Biochemist: What surface of the target does this binder cover?

Structural biologist: A helical face of a UPF0147 family protein from a Candidatus Woesearchaeota archaeon, where acidic and polar side chains border a hydrophobic patch. The structures are all computed rather than measured, and so are the binding changes, which come from a model judging predicted interfaces.

Biochemist: The target sequence is: MVGKKQVDQVIEFLSDLKEESGVPKNVKSKIQEIINSLHDRSDISIKINKALTNLEEIADDANMQSYTRTQIWNVISLLEKLAC

The starting antibody Fv, numbered sequentially along each chain, is: VH: QVQLQQPGAELVKPGASVKLSCKASGYTFSGYIMHWVKQRPGHGLEWIGEIDLGEGTVNYNEKIQKKATLTADKSSSTAFMQLSSLTSEDSAVYYCARSRLSTFGDVWGAGTTVTVSS VL: DILLTQSPAILSVSPGERVSFSCRASQSVYFFLHWYQQRTNGSPRLLIKYAPGSHSGIPSRFSGSGSGTDFTLSINSVESEDIANYYCQQGSFDTTTFGSGTKLEIK

The predicted pose of the binder on its target:
Amino acid sequence: MVGKKQVDQVIEFLSDLKEESGVPKNVKSKIQEIINSLHDRSDISIKINKALTNLEEIADDANMQSYTRTQIWNVISLLEKLAC
Amino acid sequence: QVQLQQPGAELVKPGASVKLSCKASGYTFSGYIMHWVKQRPGHGLEWIGEIDLGEGTVNYNEKIQKKATLTADKSSSTAFMQLSSLTSEDSAVYYCARSRLSTFGDVWGAGTTVTVSS
Amino acid sequence: DILLTQSPAILSVSPGERVSFSCRASQSVYFFLHWYQQRTNGSPRLLIKYAPGSHSGIPSRFSGSGSGTDFTLSINSVESEDIANYYCQQGSFDTTTFGSGTKLEIK
């Protein structure tokens, strides 16, 4: 099944990232929304594109630490490849 | 305390079968995936397969001859691997390891040493 | 199927030195690459998940890096307790693959 295992791994990765020290509350909340959208029963391409929109929005958050921002872009890059 | 308990050793004859157990404690059994990994003396780690302990879905390593059947008993929080038609090449340490959503093992059993000899 | 190639097979270093372990995947595993330590007669122990992530309870001298096909595990100051075999592992697809392993020896 294309992309399902990678989507599950993204969910686990985002869950760990959300709990890193120094992650602002608004960023934690938005990451959780992305996790929830990836769990949605929607078609896989739909939930990936929704997650991408939300990830790109928080990637510009000025309060985010450099490490967290870099990891968000790694997830964006992966999901873009899965959306093709 | 999260633990996976495996018996230490099994001695079996060529051609026989053995059923290895992995008893989980300290966590919600059905929320995880259980992996089985083989290690022959002096060799690296070889993934045998996995079982989703909630849904019961099983995936096996397609690169190797299938000798294993993976099952689980939720009521006893125990995963099982039955190895059939044993030969000397099946003499190894067999580990169970749990994972959540991904396929990395965050908790490992101590391993069961299976010795196949006449 | 994905092949993980670890090099070198044996690393021999002095205490306090920095050491790096290489793992190369035959195709992209993205950042879904994990590292394990296995001491003699011991079970594998998860060191690093999601290169370059971390795993709680692991000494800070261990770090991971890389993505795609080329990955590195590093120990910035090797201690005698680090004598072990080190394995990389991927699970990005329907199968799980371990690397061939690198043995760390202390001179």
């Amino acid at each position: 099944m294309v992309g399902k295992k990678q989507v599950d791994q993204v969910i686990e990765f985002l869950s760990d990232l959300k709990e890193e020290s120094g992650v602002p509350k608004n960023v934690k909340s938005k990451i959780q929304e992305i996790i929830n959208s990836l769990h949605d029963r929607s078609d896989i391409s739909i939930k990936i594109n929704k997650a991408l929109t939300n990830l790109e929005e928080i990637a510009d958050d000025a309060n985010m630490q450099s490490y967290t921002r870099t990891q968000i872009w790694n997830v964006i890059s992966l999901l873009e490849k899965l959306a093709c | 305390q999260v633990q996976l308990q495996q018996p230490g050793a099994e001695l079996v004859k060529p051609g026989a079968s053995v059923k290895l157990s992995c008893k989980a404690s300290g966590y919600t059994f059905s929320g995880y995936i259980m992996h089985w990994v083989k290690q022959r003396p002096g060799h690296g780690l070889e993934w045998i397969g996995e079982i989703d302990l909630g849904e019961g879905t099983v995936n096996y390593n397609e690169k190797i001859q299938k000798k294993a059947t993976l099952t689980a008993d939720k009521s006893s929080s125990t995963a099982f691997m039955q190895l059939s038609s044993l030969t000397s090449e099946d003499s190894a340490v067999y580990y169970c390891a749990r994972s959540r959503l991904s396929t990395f093992g965050d908790v490992w059993g101590a391993g069961t040493t299976v010795t196949v000899s006449s | 199927d994905i092949l993980l190639t670890q090099s070198p097979a044996i690393l021999s270093v002095s205490p306090g030195e920095r050491v790096s372990f290489s793992c190369r995947a035959s195709q992209s595993v993205y950042f879904f690459l994990h590292w394990y330590q296995q001491r003699t007669n011991g079970s594998p122990r998860l060191l690093i998940k999601y290169a370059p992530g971390s795993h709680s309870g692991i000494p800070s001298r261990f770090s991971g890096s890389g993505s795609g096909t080329d990955f590195t595990l590093s120990i910035n100051s090797v201690e005698s307790e680090d004598i072990a075999n080190y394995y990389c592992q991927q699970g990005s697809f329907d199968t799980t693959t371990f690397g061939s392993g690198t043995k760390l020896e202390i001179k």

How do they meet?

Structural biologist: Light-chain Tyr30, Phe31 and Phe32 cover the patch around target Phe13, Val75 and Leu78. Heavy-chain Leu101 and Phe104 and light-chain Tyr50 lie against target Glu12. The light-chain CDR3 backbone hydrogen-bonds to target Lys5, Gln6 and Gln9, while heavy-chain Glu50 and light-chain Lys49 form salt bridges with target Lys5 and Asp16, respectively.

Biochemist: If that design acquires heavy-chain I33Y and light-chain F31P, which way would binding move?

Structural biologist: Downward, the model predicts. Heavy-chain Ile33 has no steady contact, whereas light-chain Phe31 rests on target Phe13, Asn74 and Val75. The candidate has no reliable pose, so I can't separate the added bulk from the lost aromatic ring. The starting design remains the current lead.

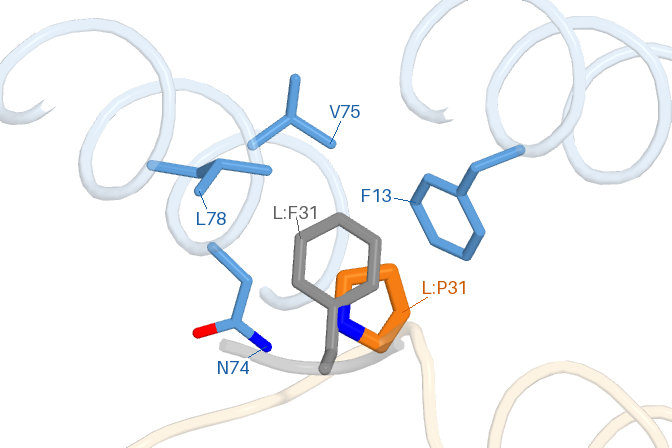
Light-chain F31P beside target Phe13, Asn74, Val75 and Leu78, with the old side chain gray, the new one orange and the target's residues blue. Only one of the repeated predictions is pictured each time, with dashes for its possible hydrogen bonds; the text goes by what most predictions agree on, which may be fewer bonds.

Biochemist: After heavy-chain L101S and light-chain Y50P/S92R/D94E, does it bind more or less avidly?

Structural biologist: Far less avidly, by prediction, and with no dependable pose. Heavy-chain Leu101 leans on target Asp8 and Glu12, and light-chain Tyr50 on Glu12 and Phe13. Shrinking both plausibly strips away that packing, along with the tyrosine's hydrogen bond.

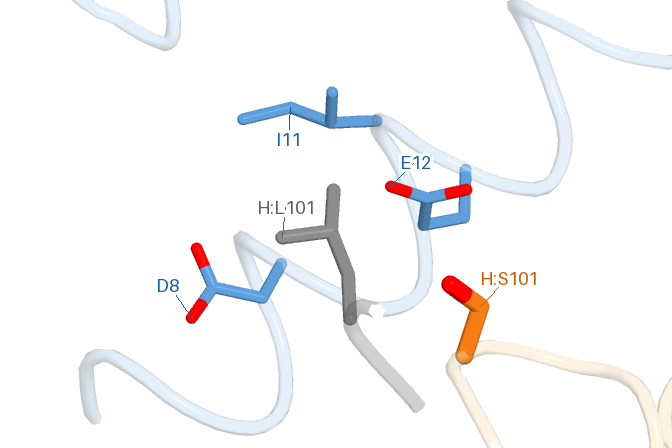
Heavy-chain L101S near target Asp8, Ile11 and Glu12.

Biochemist: Is heavy-chain S102G/F104W with light-chain S92D/D94F likely to gain or lose affinity?

Structural biologist: It's expected to lose a great deal. In the current lead, heavy-chain Phe104 touches target Glu12 and the light-chain Ser92 backbone bonds to target Gln6; the other two positions only graze the surface. The candidate can't be placed with confidence, so the cause stays open.

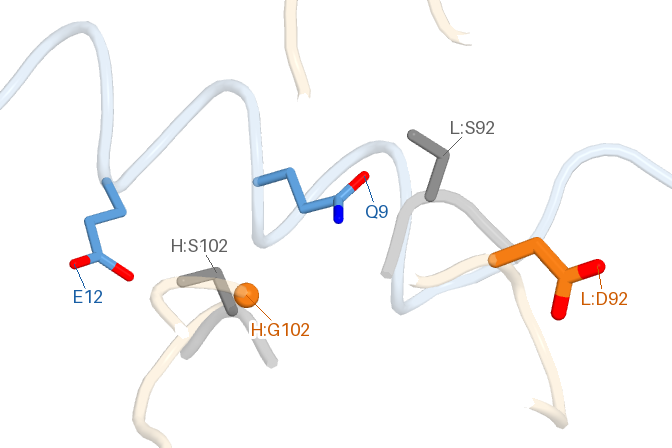
Heavy-chain S102G and light-chain S92D with target Gln9 and Glu12.

Biochemist: Where would light-chain F32T/K49R/Y50R/P52W send binding?

Structural biologist: Down, in the prediction. Arginines might seem suited to target Glu12 and Asp16, but no trustworthy pose emerges. Perhaps charge can't make up for removing the light-chain Phe32 ring from target Gln9 and Leu78, and the Tyr50 ring from target Phe13.

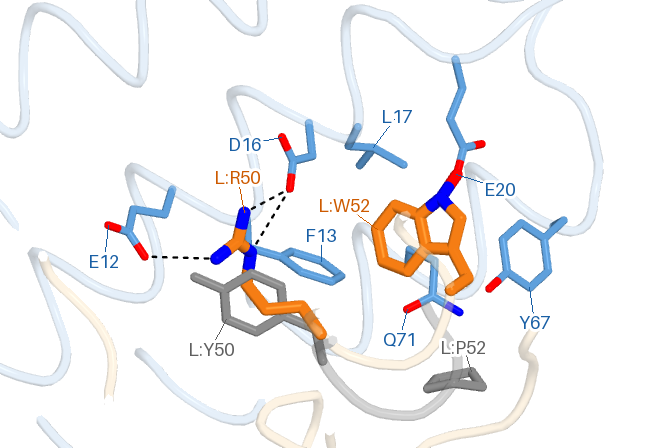
Light-chain Y50R/P52W near target Glu12, Phe13, Asp16, Tyr67 and Gln71.

Biochemist: With heavy-chain S102A and light-chain Y30G/F31P/G91N, is binding more or less avid?

Structural biologist: More avid, the model suggests, and this becomes the current lead. The pose shifts. Heavy-chain Ser102 only brushed target Gln9, but alanine nestles against Glu12 and Phe13 and bonds to Glu12 through its backbone. Light-chain Pro31 keeps the phenylalanine's partners, Gly30 largely gives up target Leu78, and Asn91 retains the backbone bond to target Gln9.

Heavy-chain Arg100 now forms a salt bridge with target Glu12, while heavy-chain Phe104 leaves Glu12 and light-chain Lys49 leaves target Asp16. Smaller side chains may let the loops settle differently. F31P also appeared in a losing candidate, so its companions evidently matter.

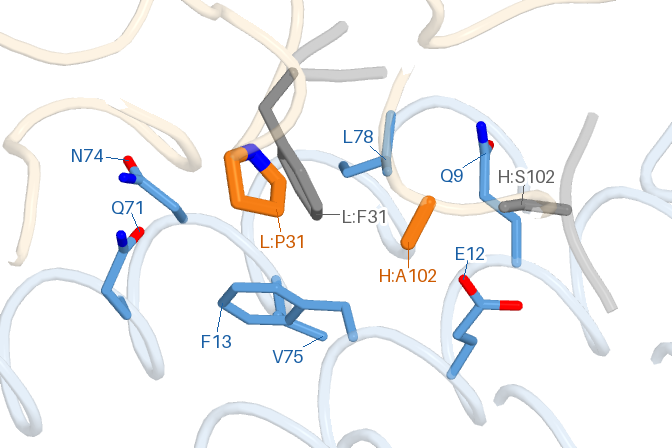
Light-chain F31P and heavy-chain S102A among target Gln9, Glu12, Phe13, Asn74 and Val75.

Biochemist: Should light-chain N91F/S92F gain or lose affinity?

Structural biologist: A gain is predicted, and both mutations carry forward. Light-chain Ser92 hardly reaches target Gln9 in the shifted pose. Phenylalanine there spreads over target Gln6, Gln9, Leu78 and Leu82, with a backbone bond to Gln6. Light-chain Phe91 simply keeps the bond to Gln9. Burying those leucines is a plausible explanation, though the mutations arrive together.

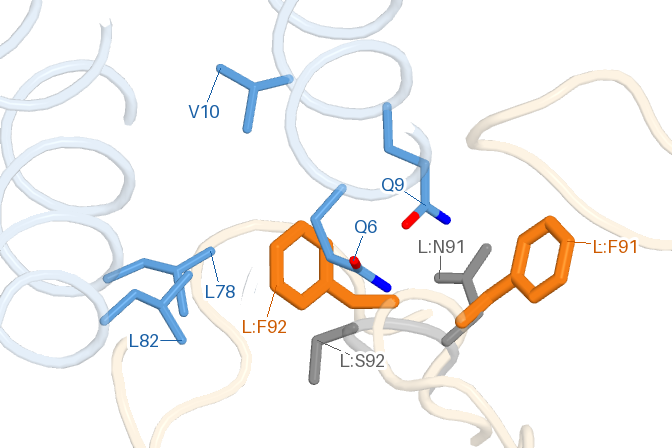
Light-chain N91F/S92F with target Gln6, Gln9, Val10, Leu78 and Leu82.

Biochemist: Suppose the current lead takes on heavy-chain L101H and light-chain F92L. Which way does binding go?

Structural biologist: Sharply downward, as modelled. Light-chain Leu92 holds only target Leu78, losing Gln6, Gln9 and Leu82. Heavy-chain His101 still lies against target Asp8 but drops the backbone bond to Gln9. Leucine is hydrophobic too, yet seems to lack the ring's reach.

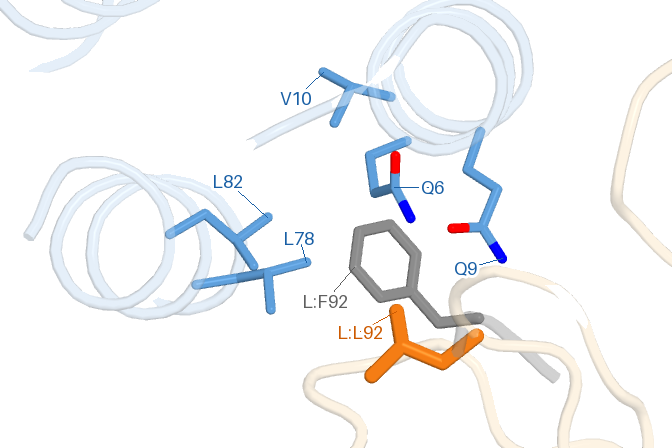
Light-chain F92L facing target Gln6, Gln9, Leu78 and Leu82.

Biochemist: Does heavy-chain T103H with light-chain P31Q bind more or less avidly?

Structural biologist: Much less avidly, the model says, with no credible pose. Heavy-chain Thr103 merely skims target Glu12, while light-chain Pro31 sits on target Phe13, Asn74 and Val75. A flexible, polar glutamine may suit that largely hydrophobic spot poorly, though the histidine could contribute.

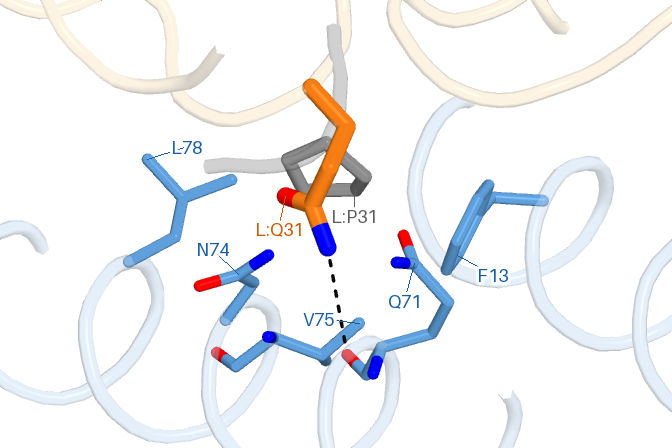
Light-chain P31Q near target Phe13, Asn74 and Val75.

Biochemist: Would you expect heavy-chain A102S with light-chain F92L to gain or lose affinity?

Structural biologist: The prediction is a heavy loss. Heavy-chain Ser102 adds a hydrogen bond to target Glu12 but gives up alanine's packing on Gln9 and Glu12. Light-chain Leu92 scarcely contacts the target. Two steep declines now share F92L, which points toward the ring's importance without isolating it.

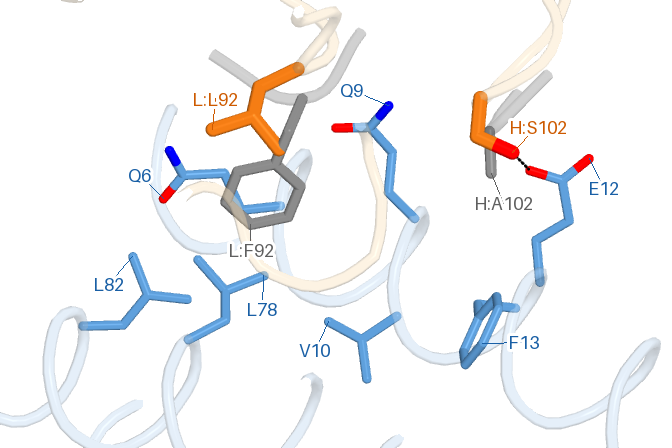
Light-chain F92L and heavy-chain A102S with target Gln6, Gln9, Glu12, Leu78 and Leu82.

Biochemist: In which direction would light-chain G30L/F32L move binding?

Structural biologist: Probably nowhere; predicted binding stays about flat. Light-chain Leu32 keeps target Gln9 but loses Val10, Phe13 and Leu78. Meanwhile, light-chain Leu30 settles on target Asn74, and light-chain Gln27 bonds to target Lys81. These changes may offset each other, and the current lead stands.

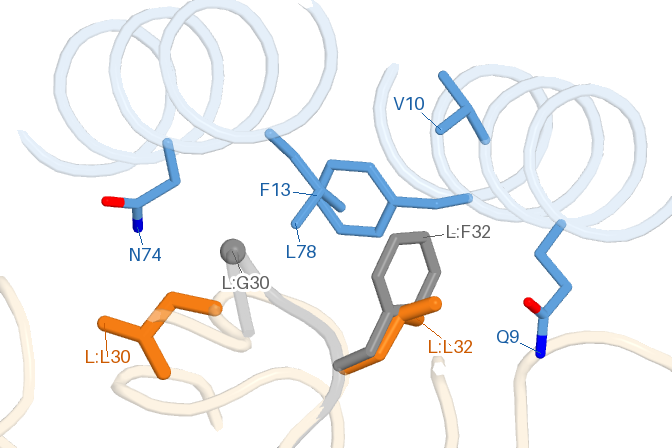
Light-chain G30L/F32L beside target Gln9, Val10, Phe13, Asn74 and Leu78.

Biochemist: After heavy-chain R100G/L101F and light-chain G30D/P52F, is binding more or less avid?

Structural biologist: Far less avid, computationally, and the pose is uncertain. In the current lead, heavy-chain Arg100 pairs with target Glu12 and Asp16. Glycine removes that charge and may loosen the loop, but the other mutations could also be responsible.

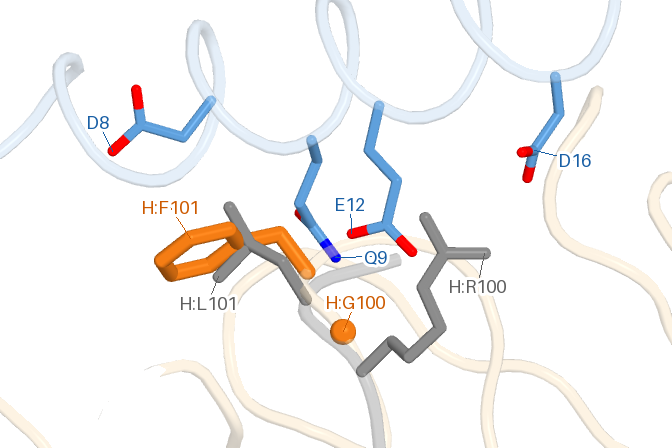
Heavy-chain R100G/L101F near target Asp8, Gln9, Glu12 and Asp16.

Biochemist: Is affinity likely to rise or fall with heavy-chain L101N/A102L?

Structural biologist: It's predicted to fall steeply. Heavy-chain Asn101 loses the packing on target Asp8 and the backbone bonds to Gln9 and Glu12. Heavy-chain Leu102 adds target Phe13, but Arg100 surrenders its Glu12 salt bridge, which light-chain Lys49 picks up. I'd infer that an extra hydrophobic contact doesn't compensate for unsettling this loop.

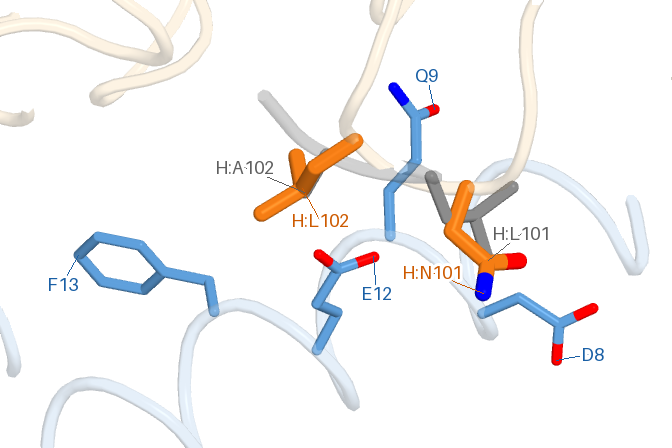
Heavy-chain L101N/A102L against target Asp8, Gln9, Glu12 and Phe13.

Biochemist: If we add heavy-chain L101I and light-chain G30V/Y50V/P52A, where does binding head?

Structural biologist: A long way down, according to the model, which finds no convincing pose. Light-chain Tyr50 now covers target Phe13 and Asp16 and hydrogen-bonds to Asp16. Valine offers neither ring nor hydroxyl, so it's a suspect, though hardly the only one.

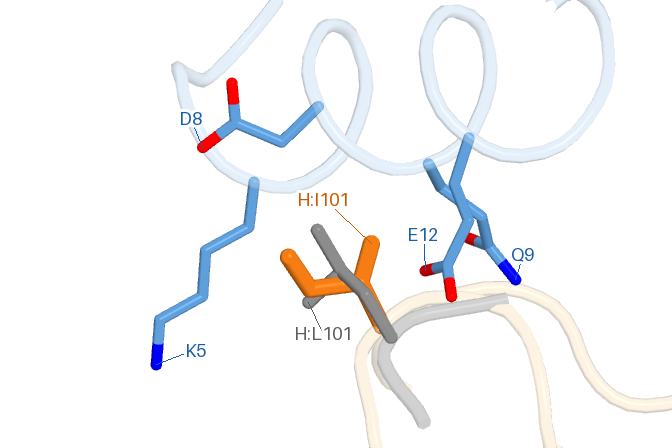
Heavy-chain L101I near target Lys5, Asp8, Gln9 and Glu12.

Biochemist: With heavy-chain L101V and light-chain P52M, does it bind more or less avidly?

Structural biologist: More avidly, by prediction, making this the current lead. Heavy-chain Val101 keeps leucine's backbone bonds and its contact with target Asp8, and adds packing on Gln9. Light-chain Met52 gives up proline's backbone bond to target Gln71 but stretches across Tyr67, Thr70 and Gln71. A compact residue on one helix and a long, flexible one on the other may each help.

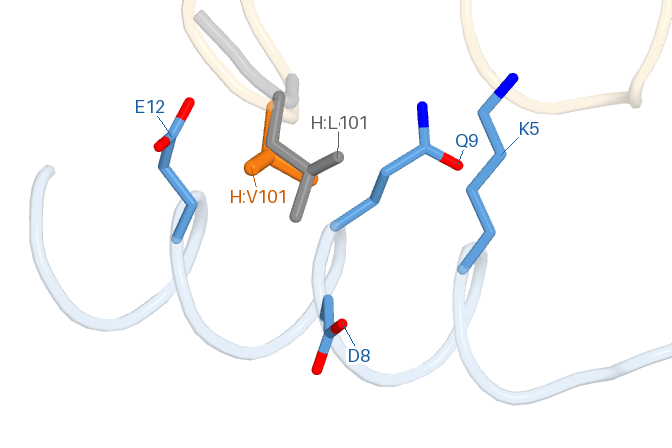
Heavy-chain L101V beside target Lys5, Asp8, Gln9 and Glu12.

Biochemist: Does heavy-chain R100S with light-chain F32L stand to gain or lose affinity?

Structural biologist: A large loss is expected. Heavy-chain Ser100 offers a hydrogen bond to target Glu12 in place of salt bridges to Glu12 and Asp16. Light-chain Leu32 again retains only target Gln9. Since F32L was tolerated alongside G30L, I suspect the missing arginine, although the background differs.

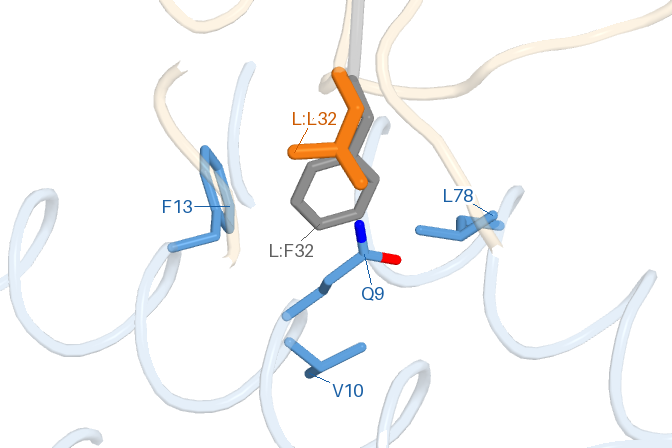
Light-chain F32L with target Gln9, Val10, Phe13 and Leu78.

Biochemist: Which way would heavy-chain R100Y and light-chain P31V shift binding?

Structural biologist: Strongly downward, in the model, with no settled pose. Tyrosine can't supply a positive charge to target Glu12 and Asp16, and valine lacks the backbone constraint of proline beside target Phe13 and Val75. Either could matter.

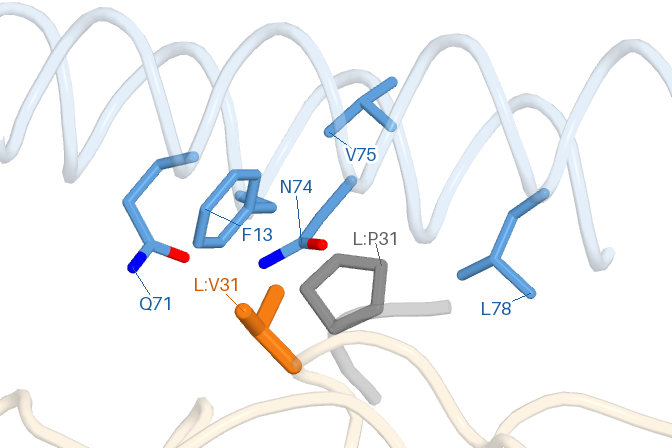
Light-chain P31V near target Phe13, Asn74 and Val75.

Biochemist: After light-chain G30K/P31K/Y50A/D94P, is binding more or less avid?

Structural biologist: Much less avid, as computed, and the placement is unreliable. The mutations put lysines by the hydrophobic patch, remove the light-chain Tyr50 ring from target Phe13 and replace light-chain Asp94, which bonds to target Gln6. Their effects can't be disentangled.

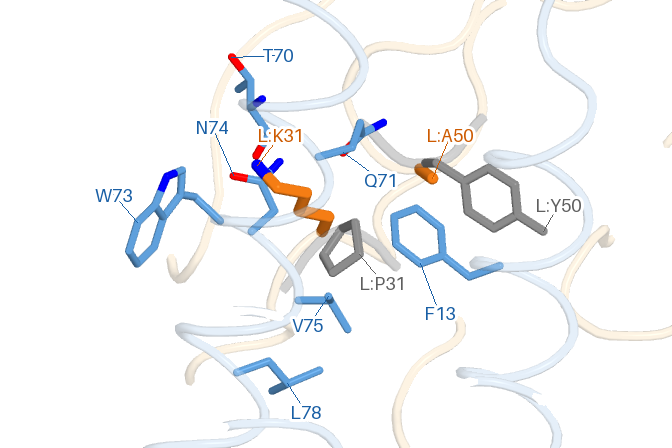
Light-chain P31K/Y50A, laid onto the earlier design's pose, near target Phe13, Gln71, Asn74 and Val75.

Biochemist: Which design comes out best overall?

Structural biologist: The one carrying heavy-chain L101V/S102A and light-chain Y30G/F31P/P52M/G91F/S92F. It has a confidently modelled interface and is predicted to bind far better than the start.

Its sequence is: VH: QVQLQQPGAELVKPGASVKLSCKASGYTFSGYIMHWVKQRPGHGLEWIGEIDLGEGTVNYNEKIQKKATLTADKSSSTAFMQLSSLTSEDSAVYYCARSRVATFGDVWGAGTTVTVSS VL: DILLTQSPAILSVSPGERVSFSCRASQSVGPFLHWYQQRTNGSPRLLIKYAMGSHSGIPSRFSGSGSGTDFTLSINSVESEDIANYYCQQFFFDTTTFGSGTKLEIK

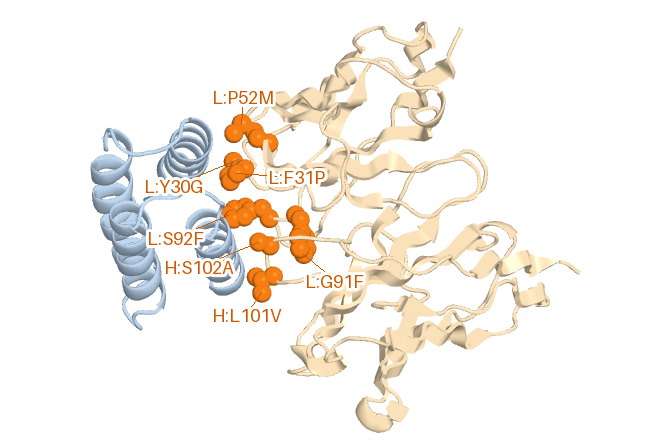
The whole final complex, with the target pale blue, the binder pale orange and the side chains that differ from the start as orange spheres.

Biochemist: So what does this target want from a binder?

Structural biologist: The predictions favor a positive charge, heavy-chain Arg100, at target Glu12 and Asp16. Next to it, compact, nonpolar heavy-chain Val101 and Ala102 pack against the helix while their backbone bonds to target Gln9 and Glu12.

On the light chain, they favor a broad aromatic ring, Phe92, over target Leu78 and Leu82, and Tyr50 to cover target Phe13 while bonding to Asp16. Light-chain Pro31 fits against target Phe13 and Val75, and Met52 reaches target Tyr67. Light-chain Phe32 covers target Val10 and Leu78, though leucine is tolerated there alongside Leu30.

They disfavor removing that arginine, putting polar residues at heavy-chain 101 or 102, shrinking light-chain Phe92 or Tyr50, and placing polar or charged side chains at light-chain 31. Every candidate combines mutations, so each preference is an inference from the pattern.